The target was S-adenosylmethionine decarboxylase proenzyme from the TACK group.

Target sequence: MRREKGIHILLDLEGIEEKILDDSLYLNNLIDKVVKESGLKSFGTLYHKFVPQGFTSVTLLSASHISIHTWPEYGYIAADIFACEEPEKAVKAADILIRELKPKKVKKIIRRRGYIFTGYIVADRDGVSHRED

Starting antibody Fv, with heavy (HC) and light (LC) chains each numbered sequentially: VH: EVQLQESGPSLVKPSQTLSLTCSVTGDSIDDHQWSWIRKFPGNKLEYMGYILPEDFTYYHPSLKSRISITRDTSKNQYYLQLNSVTTEDTATYYCARDYYDYWGQGTSVTVSS VL: DIVLTQSPATLSVTPGDSVSLSCRASQSISESLHWYQQKSHESPRLLIKYADQSVSGIPSRFSGSGSGTDFTLSINSVETEDFGMYFCQQSLDYPRTFGGGTKLEIK

The predicted pose of the binder on its target:
Amino acid sequence: MRREKGIHILLDLEGIEEKILDDSLYLNNLIDKVVKESGLKSFGTLYHKFVPQGFTSVTLLSASHISIHTWPEYGYIAADIFACEEPEKAVKAADILIRELKPKKVKKIIRRRGYIFTGYIVADRDGVSHRED
Amino acid sequence: EVQLQESGPSLVKPSQTLSLTCSVTGDSIDDHQWSWIRKFPGNKLEYMGYILPEDFTYYHPSLKSRISITRDTSKNQYYLQLNSVTTEDTATYYCARDYYDYWGQGTSVTVSS
Amino acid sequence: DIVLTQSPATLSVTPGDSVSLSCRASQSISESLHWYQQKSHESPRLLIKYADQSVSGIPSRFSGSGSGTDFTLSINSVETEDFGMYFCQQSLDYPRTFGGGTKLEIK
């Protein structure tokens, strides 16, 4: 029996020091630490540093991704952690991001990402998809 | 202001199922991580597991064969079910929100014949 | 499981004293350590998160320090309302684990 176990964690973190949200070296090292400590496996990070400020990255994981987007002028970062398997590792990765970034406010939204491996159309096949939005 | 309150029986016989309710006010259980934690006689705390939005769960490995954590979003409640209890399950049971910044008051459960 | 060892088990002090409570982890947990207070007949109360970060509504006389395996909760000038149990808890890995507690009592 195959159950869809994809977890998608969306983070809105506020009240973070402007300097660290514009520091590409710090942010890349942070991502590496998050991946290592959570036990996720990275295939690499693509990133872009904006002028006059801001940083965007996406890290490809063996079965998922992590992305971050910073608005230093607002002390704000949007992150998302998607894991097709191993939801505890995604939860751990989010915890580590929050620990390291020390936000004053955290908003965390969790979604199940469910049907992508079934391979057929069964409209009612699913307690999994009944988190209606 | 967020408040959590446990409810359920204070006495359960061995081999029966312990069922507890956590009622949450001031917050939605569709946000955050919601946990069950128990404190044994002698002040030992044990993390039992959590439930997340979309019903993702985690269970302590030593409990995995007999624990269930569920929720009812229409009542803003989540639940603990512990099957096949023994006297070693005698404890105060707490519900708590992620990062454990809010705890319920605790409910004392005795497992005895 | 990550084992947390708290010491001392009991600490007897007079109001106005400054004290330090120790928590030692069986392996490195970085800064993923939190401190709780529990008074008689009350629920646990979060005092310090992530080793040294303040928590809103908690008196400034509570502070935390440490990283890796050795952590300290400090109470500067203990007040009568501070007597009770203190627990550390790690959040690096699952299952979350707690220390055995330190009882802070009046001398």

All structures and binding outcomes described here were predicted computationally rather than measured.

## Mutant 1: HC Tyr50Lys

HC Tyr50, a CDR-H2 residue that only grazed target Glu88 and Val91, was replaced by lysine. The mutant was predicted to bind far worse than the starting design, which remained the parent sequence. It could not be placed reliably on the target, and the tyrosine's slight contacts did not explain so large a loss.

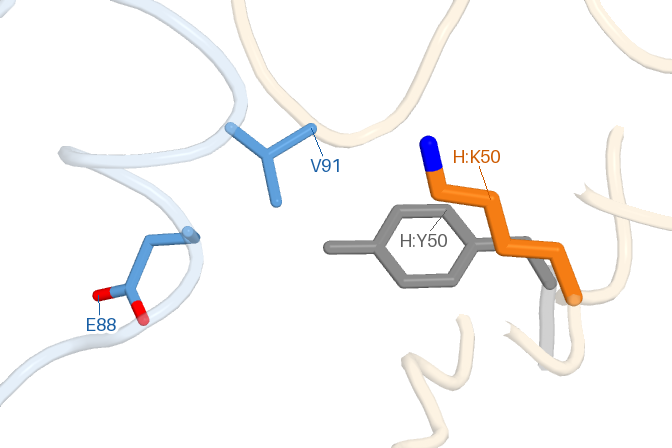
HC Tyr50Lys beside target Glu88 and Val91, with the old side chain gray, the new one orange and target residues blue. Here and below, any dashes link polar atoms that lie close in one sampled model; only those that persist from model to model count as bonds in the text.

## Mutant 2: HC Glu54Val

HC Glu54Val altered a CDR-H2 residue that lay against target Arg111 and Arg112 and made a backbone hydrogen bond to the latter. The modelled interaction became much weaker. The antibody shifted, bringing the valine against target Lys5, Ile7, Pro87 and Arg112, while HC Phe56 lost target Gly6, Ile7 and Ile110. This rearrangement may have cost more than new contacts repaid, among them a salt bridge from HC Asp30 to target Arg112.

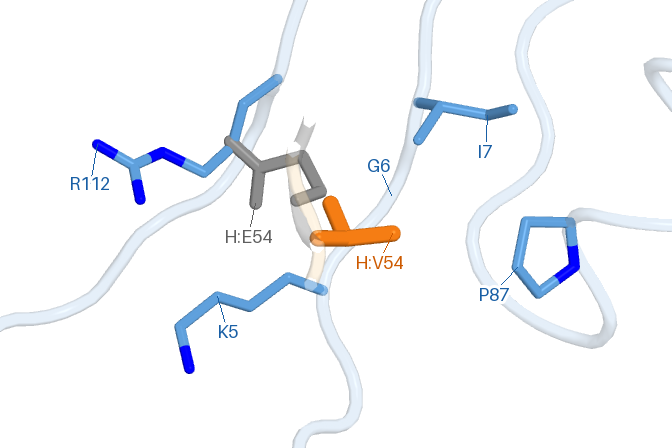
HC Glu54Val near target Lys5, Ile7, Pro87 and Arg112, with the old binder superimposed on the new pose.

## Mutant 3: HC Phe56Asp

HC Phe56Asp removed a CDR-H2 ring that nestled among target Lys5, Gly6, Ile7, Pro87, Ile110 and Arg112. This mutant came out far behind in the prediction, with no dependable binding mode. A short, charged side chain was probably a poor match for this largely nonpolar patch.

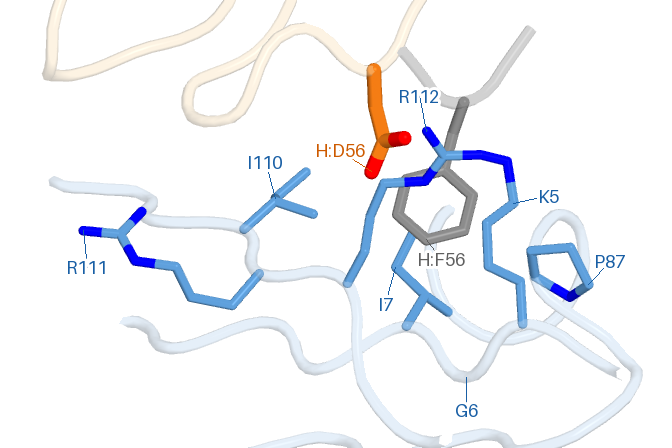
HC Phe56Asp among target Gly6, Ile7, Pro87, Ile110 and Arg112.

## Mutant 4: LC Glu31Gly

In CDR-L1, LC Glu31Gly deleted a carboxylate that sat close to target Glu100. The mutant was predicted to bind better and became the parent sequence. The glycine only brushed target Arg99, while LC Tyr94 gained contact with target Glu88. Relief of repulsion between the two neighbouring negative charges was the likeliest explanation.

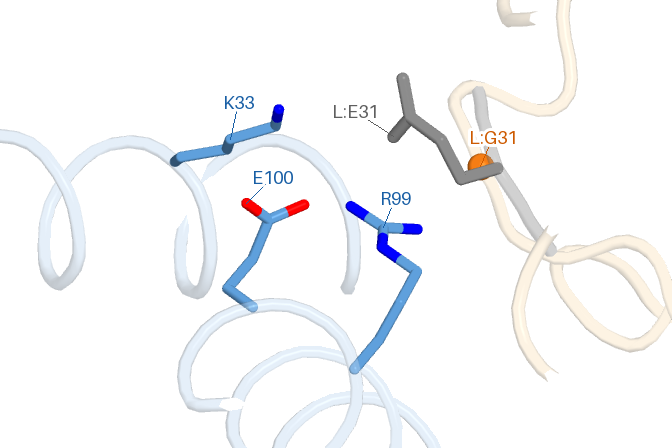
LC Glu31Gly near target Lys33, Arg99 and Glu100.

## Mutant 5: HC Phe56Tyr

HC Phe56Tyr added a hydroxyl to the ring that contacted target Gly6, Ile7, Pro87, Ile110 and Arg112. The modelled interaction was much weaker than that of the parent sequence. Of those partners, the tyrosine kept only Ile7 and Arg112, suggesting that the patch could not readily accommodate even a small polar addition.

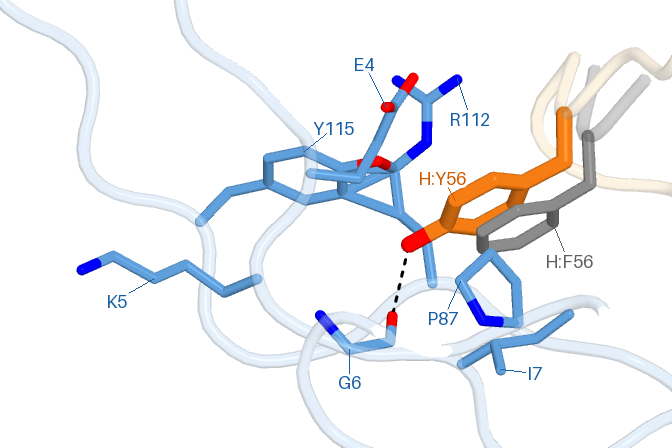
HC Phe56Tyr with target Gly6, Ile7, Pro87 and Arg112.

## Mutant 6: HC Leu52Glu, Glu54Tyr; LC Ser30Ala, Arg96Asn

HC Leu52Glu and Glu54Tyr changed CDR-H2 residues that together covered target Ile110, Arg111 and Arg112. LC Ser30Ala removed a hydrogen bond partner of target Glu37, and LC Arg96Asn replaced the CDR-L3 residue salt-bridged to target Asp95. Predicted binding was far worse, and the antibody's placement was uncertain. Losing the salt bridge or putting a charge beside target Ile110 could have contributed, but neither was tested alone.

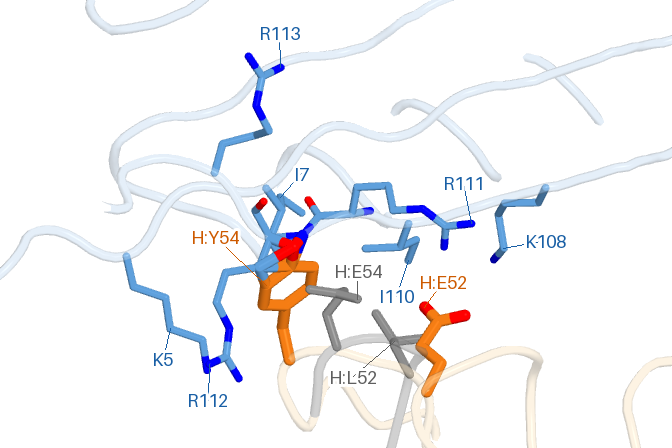
HC Glu54Tyr and Leu52Glu near target Ile110, Arg111 and Arg112.

## Mutant 7: HC Tyr58Phe; LC Ile29Val, Ser32His, Asp93Glu

HC Tyr58Phe and LC Ile29Val affected residues in marginal contact with target Glu88 and Arg99, respectively. They accompanied LC Ser32His, at a hydrogen bond to target Arg99, and LC Asp93Glu, at a salt bridge to target Lys92. The combination fell far behind in the prediction and yielded no reliable complex. Both polar contacts may have depended on short side chains, although the four effects could not be separated.

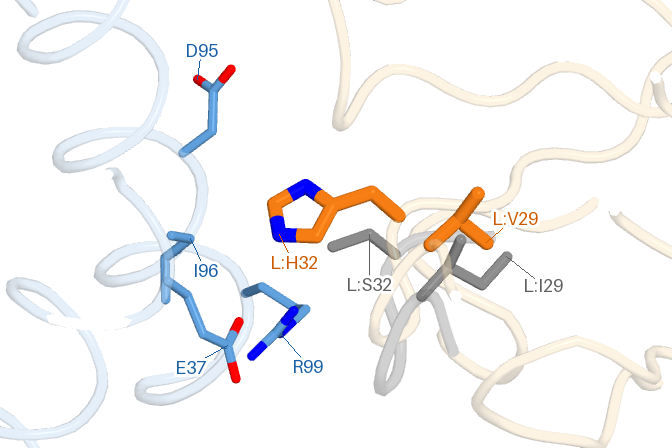
LC Ser32His and Ile29Val beside target Glu37, Ile96 and Arg99.

## Mutant 8: HC Pro53Val, Phe56Ala, Tyr99Lys; LC Ser30His

HC Pro53Val and Phe56Ala replaced two residues resting against target Ile110. HC Tyr99Lys, in CDR-H3, and LC Ser30His changed the hydrogen bond partners of target Asp95 and Glu37, respectively. The modelled interaction weakened greatly, leaving no trustworthy contacts to examine. Loss of the HC Phe56 ring was a plausible contributor, given the single substitutions there.

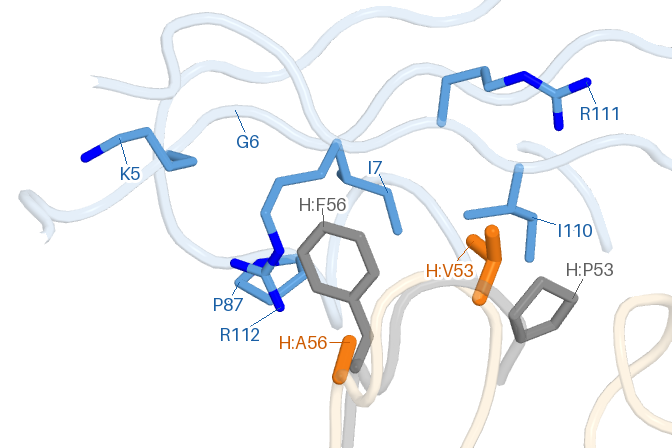
HC Phe56Ala and Pro53Val, overlaid on the parent pose, near target Ile7, Pro87 and Ile110.

## Mutant 9: HC Leu52Asn, Phe56Leu, Tyr99Leu; LC Tyr50Ser

HC Leu52Asn and Phe56Leu again altered the cluster around target Ile110. HC Tyr99Leu removed the hydroxyl bonded to target Asp95, and LC Tyr50Ser removed a CDR-L2 ring lying against target Arg99. The mutant was predicted to bind far worse, and its orientation was unresolved. Reduced nonpolar packing in both chains may have been responsible.

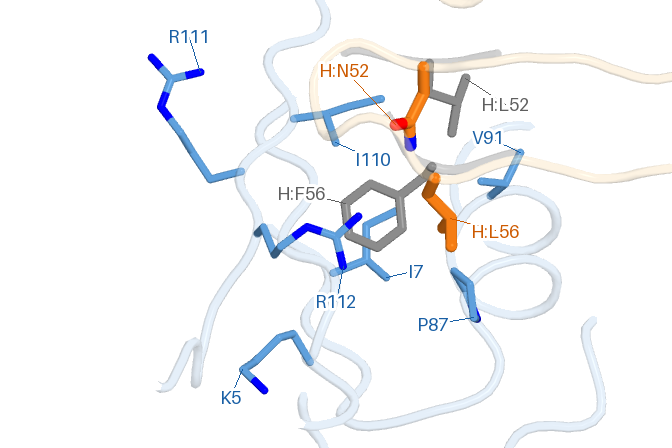
HC Phe56Leu and Leu52Asn, overlaid on the parent pose, with target Ile7, Pro87, Val91 and Ile110.

## Mutant 10: HC Gln33Leu, Phe56Tyr, Tyr99Pro; LC Leu92Asp

HC Gln33Leu changed a CDR-H1 residue that skimmed target Val91, while HC Phe56Tyr and Tyr99Pro revisited the contacts with the nonpolar patch and target Asp95. LC Leu92Asp replaced a side chain touching target Lys92 and Ile96. In the prediction, this mutant came out far behind.

The pose shifted, with HC Leu33 against target Val91, HC Tyr56 hydrogen-bonded to target Glu88 and HC Pro99 lacking a stable partner. LC Asp92 took over the salt bridge to target Lys92 from LC Asp93 but approached the like charge of target Glu37. That repulsion and the altered packing at HC position 56 were possible causes.

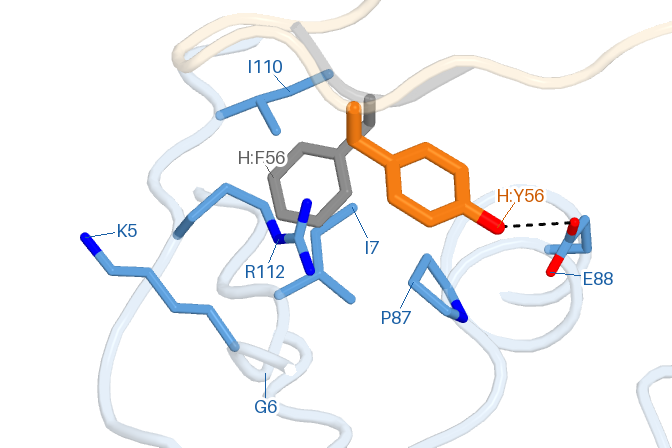
HC Phe56Tyr near target Pro87, Glu88 and Arg112.

## Mutant 11: LC Gln53Ile

LC Gln53, in CDR-L2, hydrogen-bonded to the backbone of target Arg99 and leaned on target Lys102. Its substitution by isoleucine made the modelled interaction much weaker, and no convincing pose emerged. Isoleucine's branched side chain cannot form hydrogen bonds, so the loss of the amide probably mattered.

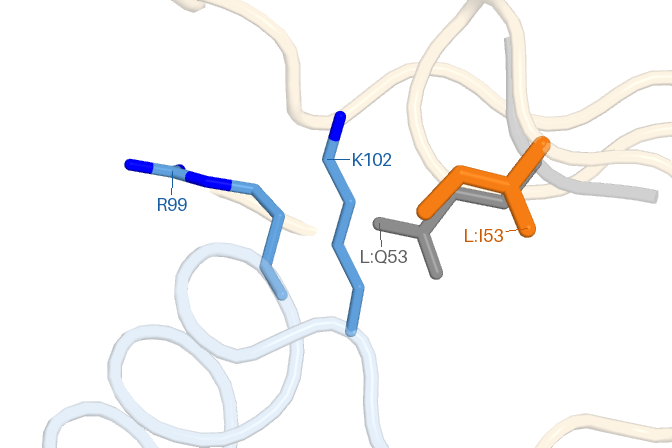
LC Gln53Ile, overlaid on the parent pose, beside target Arg99 and Lys102.

## Mutant 12: HC Glu54Phe; LC Gln53Ile, Leu92Asp, Tyr94Thr

HC Glu54Phe, next to target Arg111 and Arg112, was combined with LC Gln53Ile, next to target Arg99 and Lys102. In CDR-L3, LC Leu92Asp and Tyr94Thr changed residues that together contacted target Glu88, Lys92 and Ile96. Predicted binding was far worse, with no well-defined complex. LC Gln53Ile might have sufficed to cause this, so little could be inferred about the others.

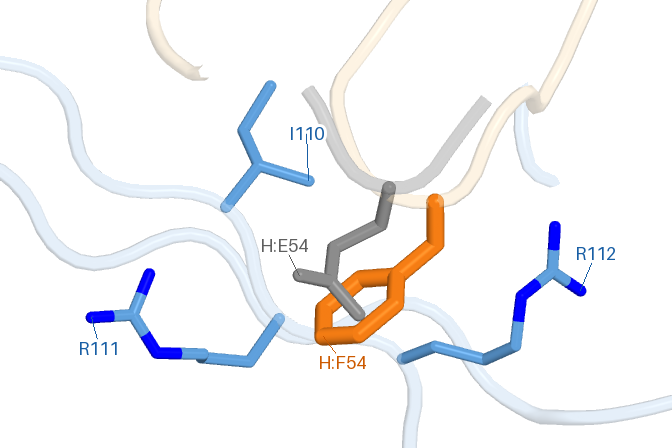
HC Glu54Phe, overlaid on the parent pose, near target Ile110, Arg111 and Arg112.

## Mutant 13: LC Tyr50Leu

LC Tyr50Leu exchanged the ring lying against target Arg99 for an aliphatic side chain. The prediction put the mutant far behind the parent sequence and left its position in doubt. Aromatic rings can stack with arginine, an interaction that hydrophobicity alone may have been unable to replace.

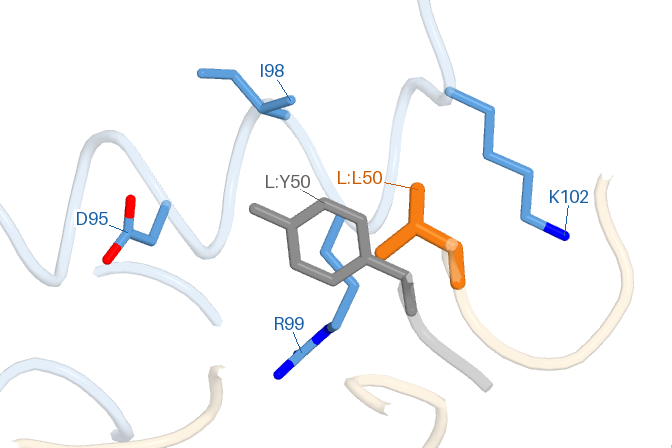
LC Tyr50Leu with target Asp95, Ile98, Arg99 and Lys102.

## Mutant 14: HC Asp31Glu, Gln33Leu, Glu54Gly, Tyr99Leu

HC Asp31Glu and Gln33Leu changed CDR-H1 residues that scarcely reached target Lys108 and Val91, respectively. HC Glu54Gly removed the side chain beside target Arg111 and Arg112, and HC Tyr99Leu removed the hydroxyl bonded to target Asp95. The modelled interaction became stronger, and all four substitutions entered the parent sequence.

HC Glu31 lay against target Ile109, formed a salt bridge with target Arg111 and made a backbone-to-backbone hydrogen bond with target Ile110. HC His32 bonded to the backbone of target Lys108, HC Leu33 and Leu52 met target Val91, and LC Tyr50 reached target Ile98. In exchange, HC Gly54 and Leu99 made little or no contact, HC Phe56 lost target Ile110 and Arg112, and LC Ser30 lost target Glu37. Closer pairing with the target strand and nonpolar cover for Val91 plausibly outweighed these losses, although no single substitution could be credited.

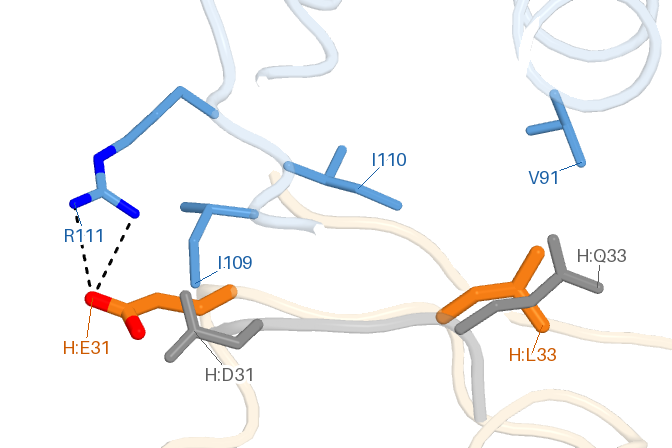
HC Asp31Glu and Gln33Leu near target Val91, Ile109, Ile110 and Arg111, with the old binder superimposed on the new pose.

## Mutant 15: HC Glu31Leu, Thr57Tyr; LC Asp52Trp, Tyr94Trp

HC Glu31Leu and LC Asp52Trp replaced acids salt-bridged to target Arg111 and Lys102, respectively. HC Thr57Tyr changed a residue just within reach of target Glu88, and LC Tyr94Trp one that touched that glutamate and hydrogen-bonded to its backbone. The mutant was predicted to bind far worse. HC Leu31 retained the packing and backbone hydrogen bond, and LC Trp52 rested on target Lys102, but neither HC Tyr57 nor LC Trp94 held a lasting contact. The lost salt bridges and Glu88 contacts probably shared responsibility.

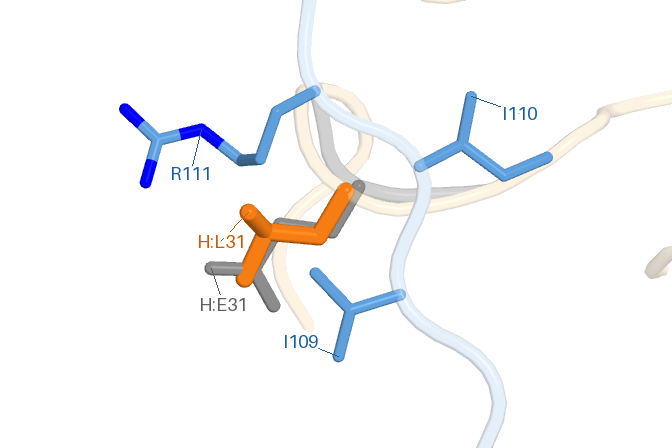
HC Glu31Leu beside target Ile109, Ile110 and Arg111.

## The resulting design

Mutant 14 was the best design, carrying LC Glu31Gly with HC Asp31Glu, Gln33Leu, Glu54Gly and Tyr99Leu. It was predicted to bind far better than the starting antibody, and its interface was modelled with confidence.

Final sequence: VH: EVQLQESGPSLVKPSQTLSLTCSVTGDSIDEHLWSWIRKFPGNKLEYMGYILPGDFTYYHPSLKSRISITRDTSKNQYYLQLNSVTTEDTATYYCARDLYDYWGQGTSVTVSS VL: DIVLTQSPATLSVTPGDSVSLSCRASQSISGSLHWYQQKSHESPRLLIKYADQSVSGIPSRFSGSGSGTDFTLSINSVETEDFGMYFCQQSLDYPRTFGGGTKLEIK

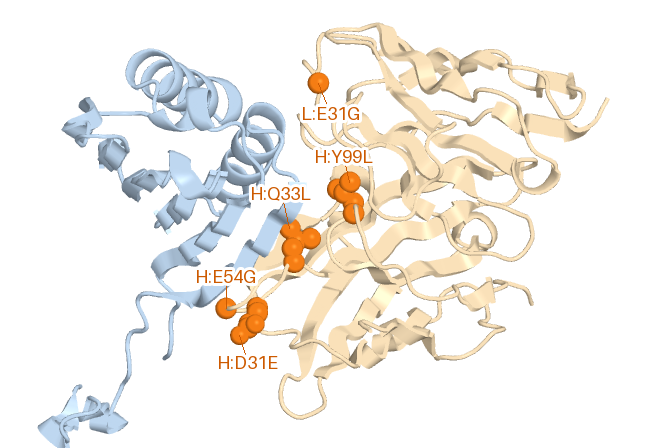
The final complex, with the target pale blue, the binder pale orange and side chains differing from the start as orange spheres.

On the heavy chain, the predictions favored phenylalanine at position 56 against target Gly6, Ile7 and Pro87, and tyrosine over lysine at position 50. As part of a combination, they also favored HC Glu31 beside target Arg111 and leucines at HC positions 33 and 52 over target Val91. In that setting, the HC Glu54 and Tyr99 side chains were dispensable.

On the light chain, they favored an aromatic ring at position 50 and a hydrogen-bonding amide at position 53, both facing target Arg99. The best design also kept LC Asp52, Asp93 and Arg96 paired with target Lys102, Lys92 and Asp95, along with hydrogen bonds from LC Ser32, Leu92 and Tyr94, although none of these was tested singly. The predictions argued against an acid at LC position 31 near target Glu100, valine at HC position 54, polar groups at HC position 56, and aliphatic replacements for LC Tyr50 or Gln53.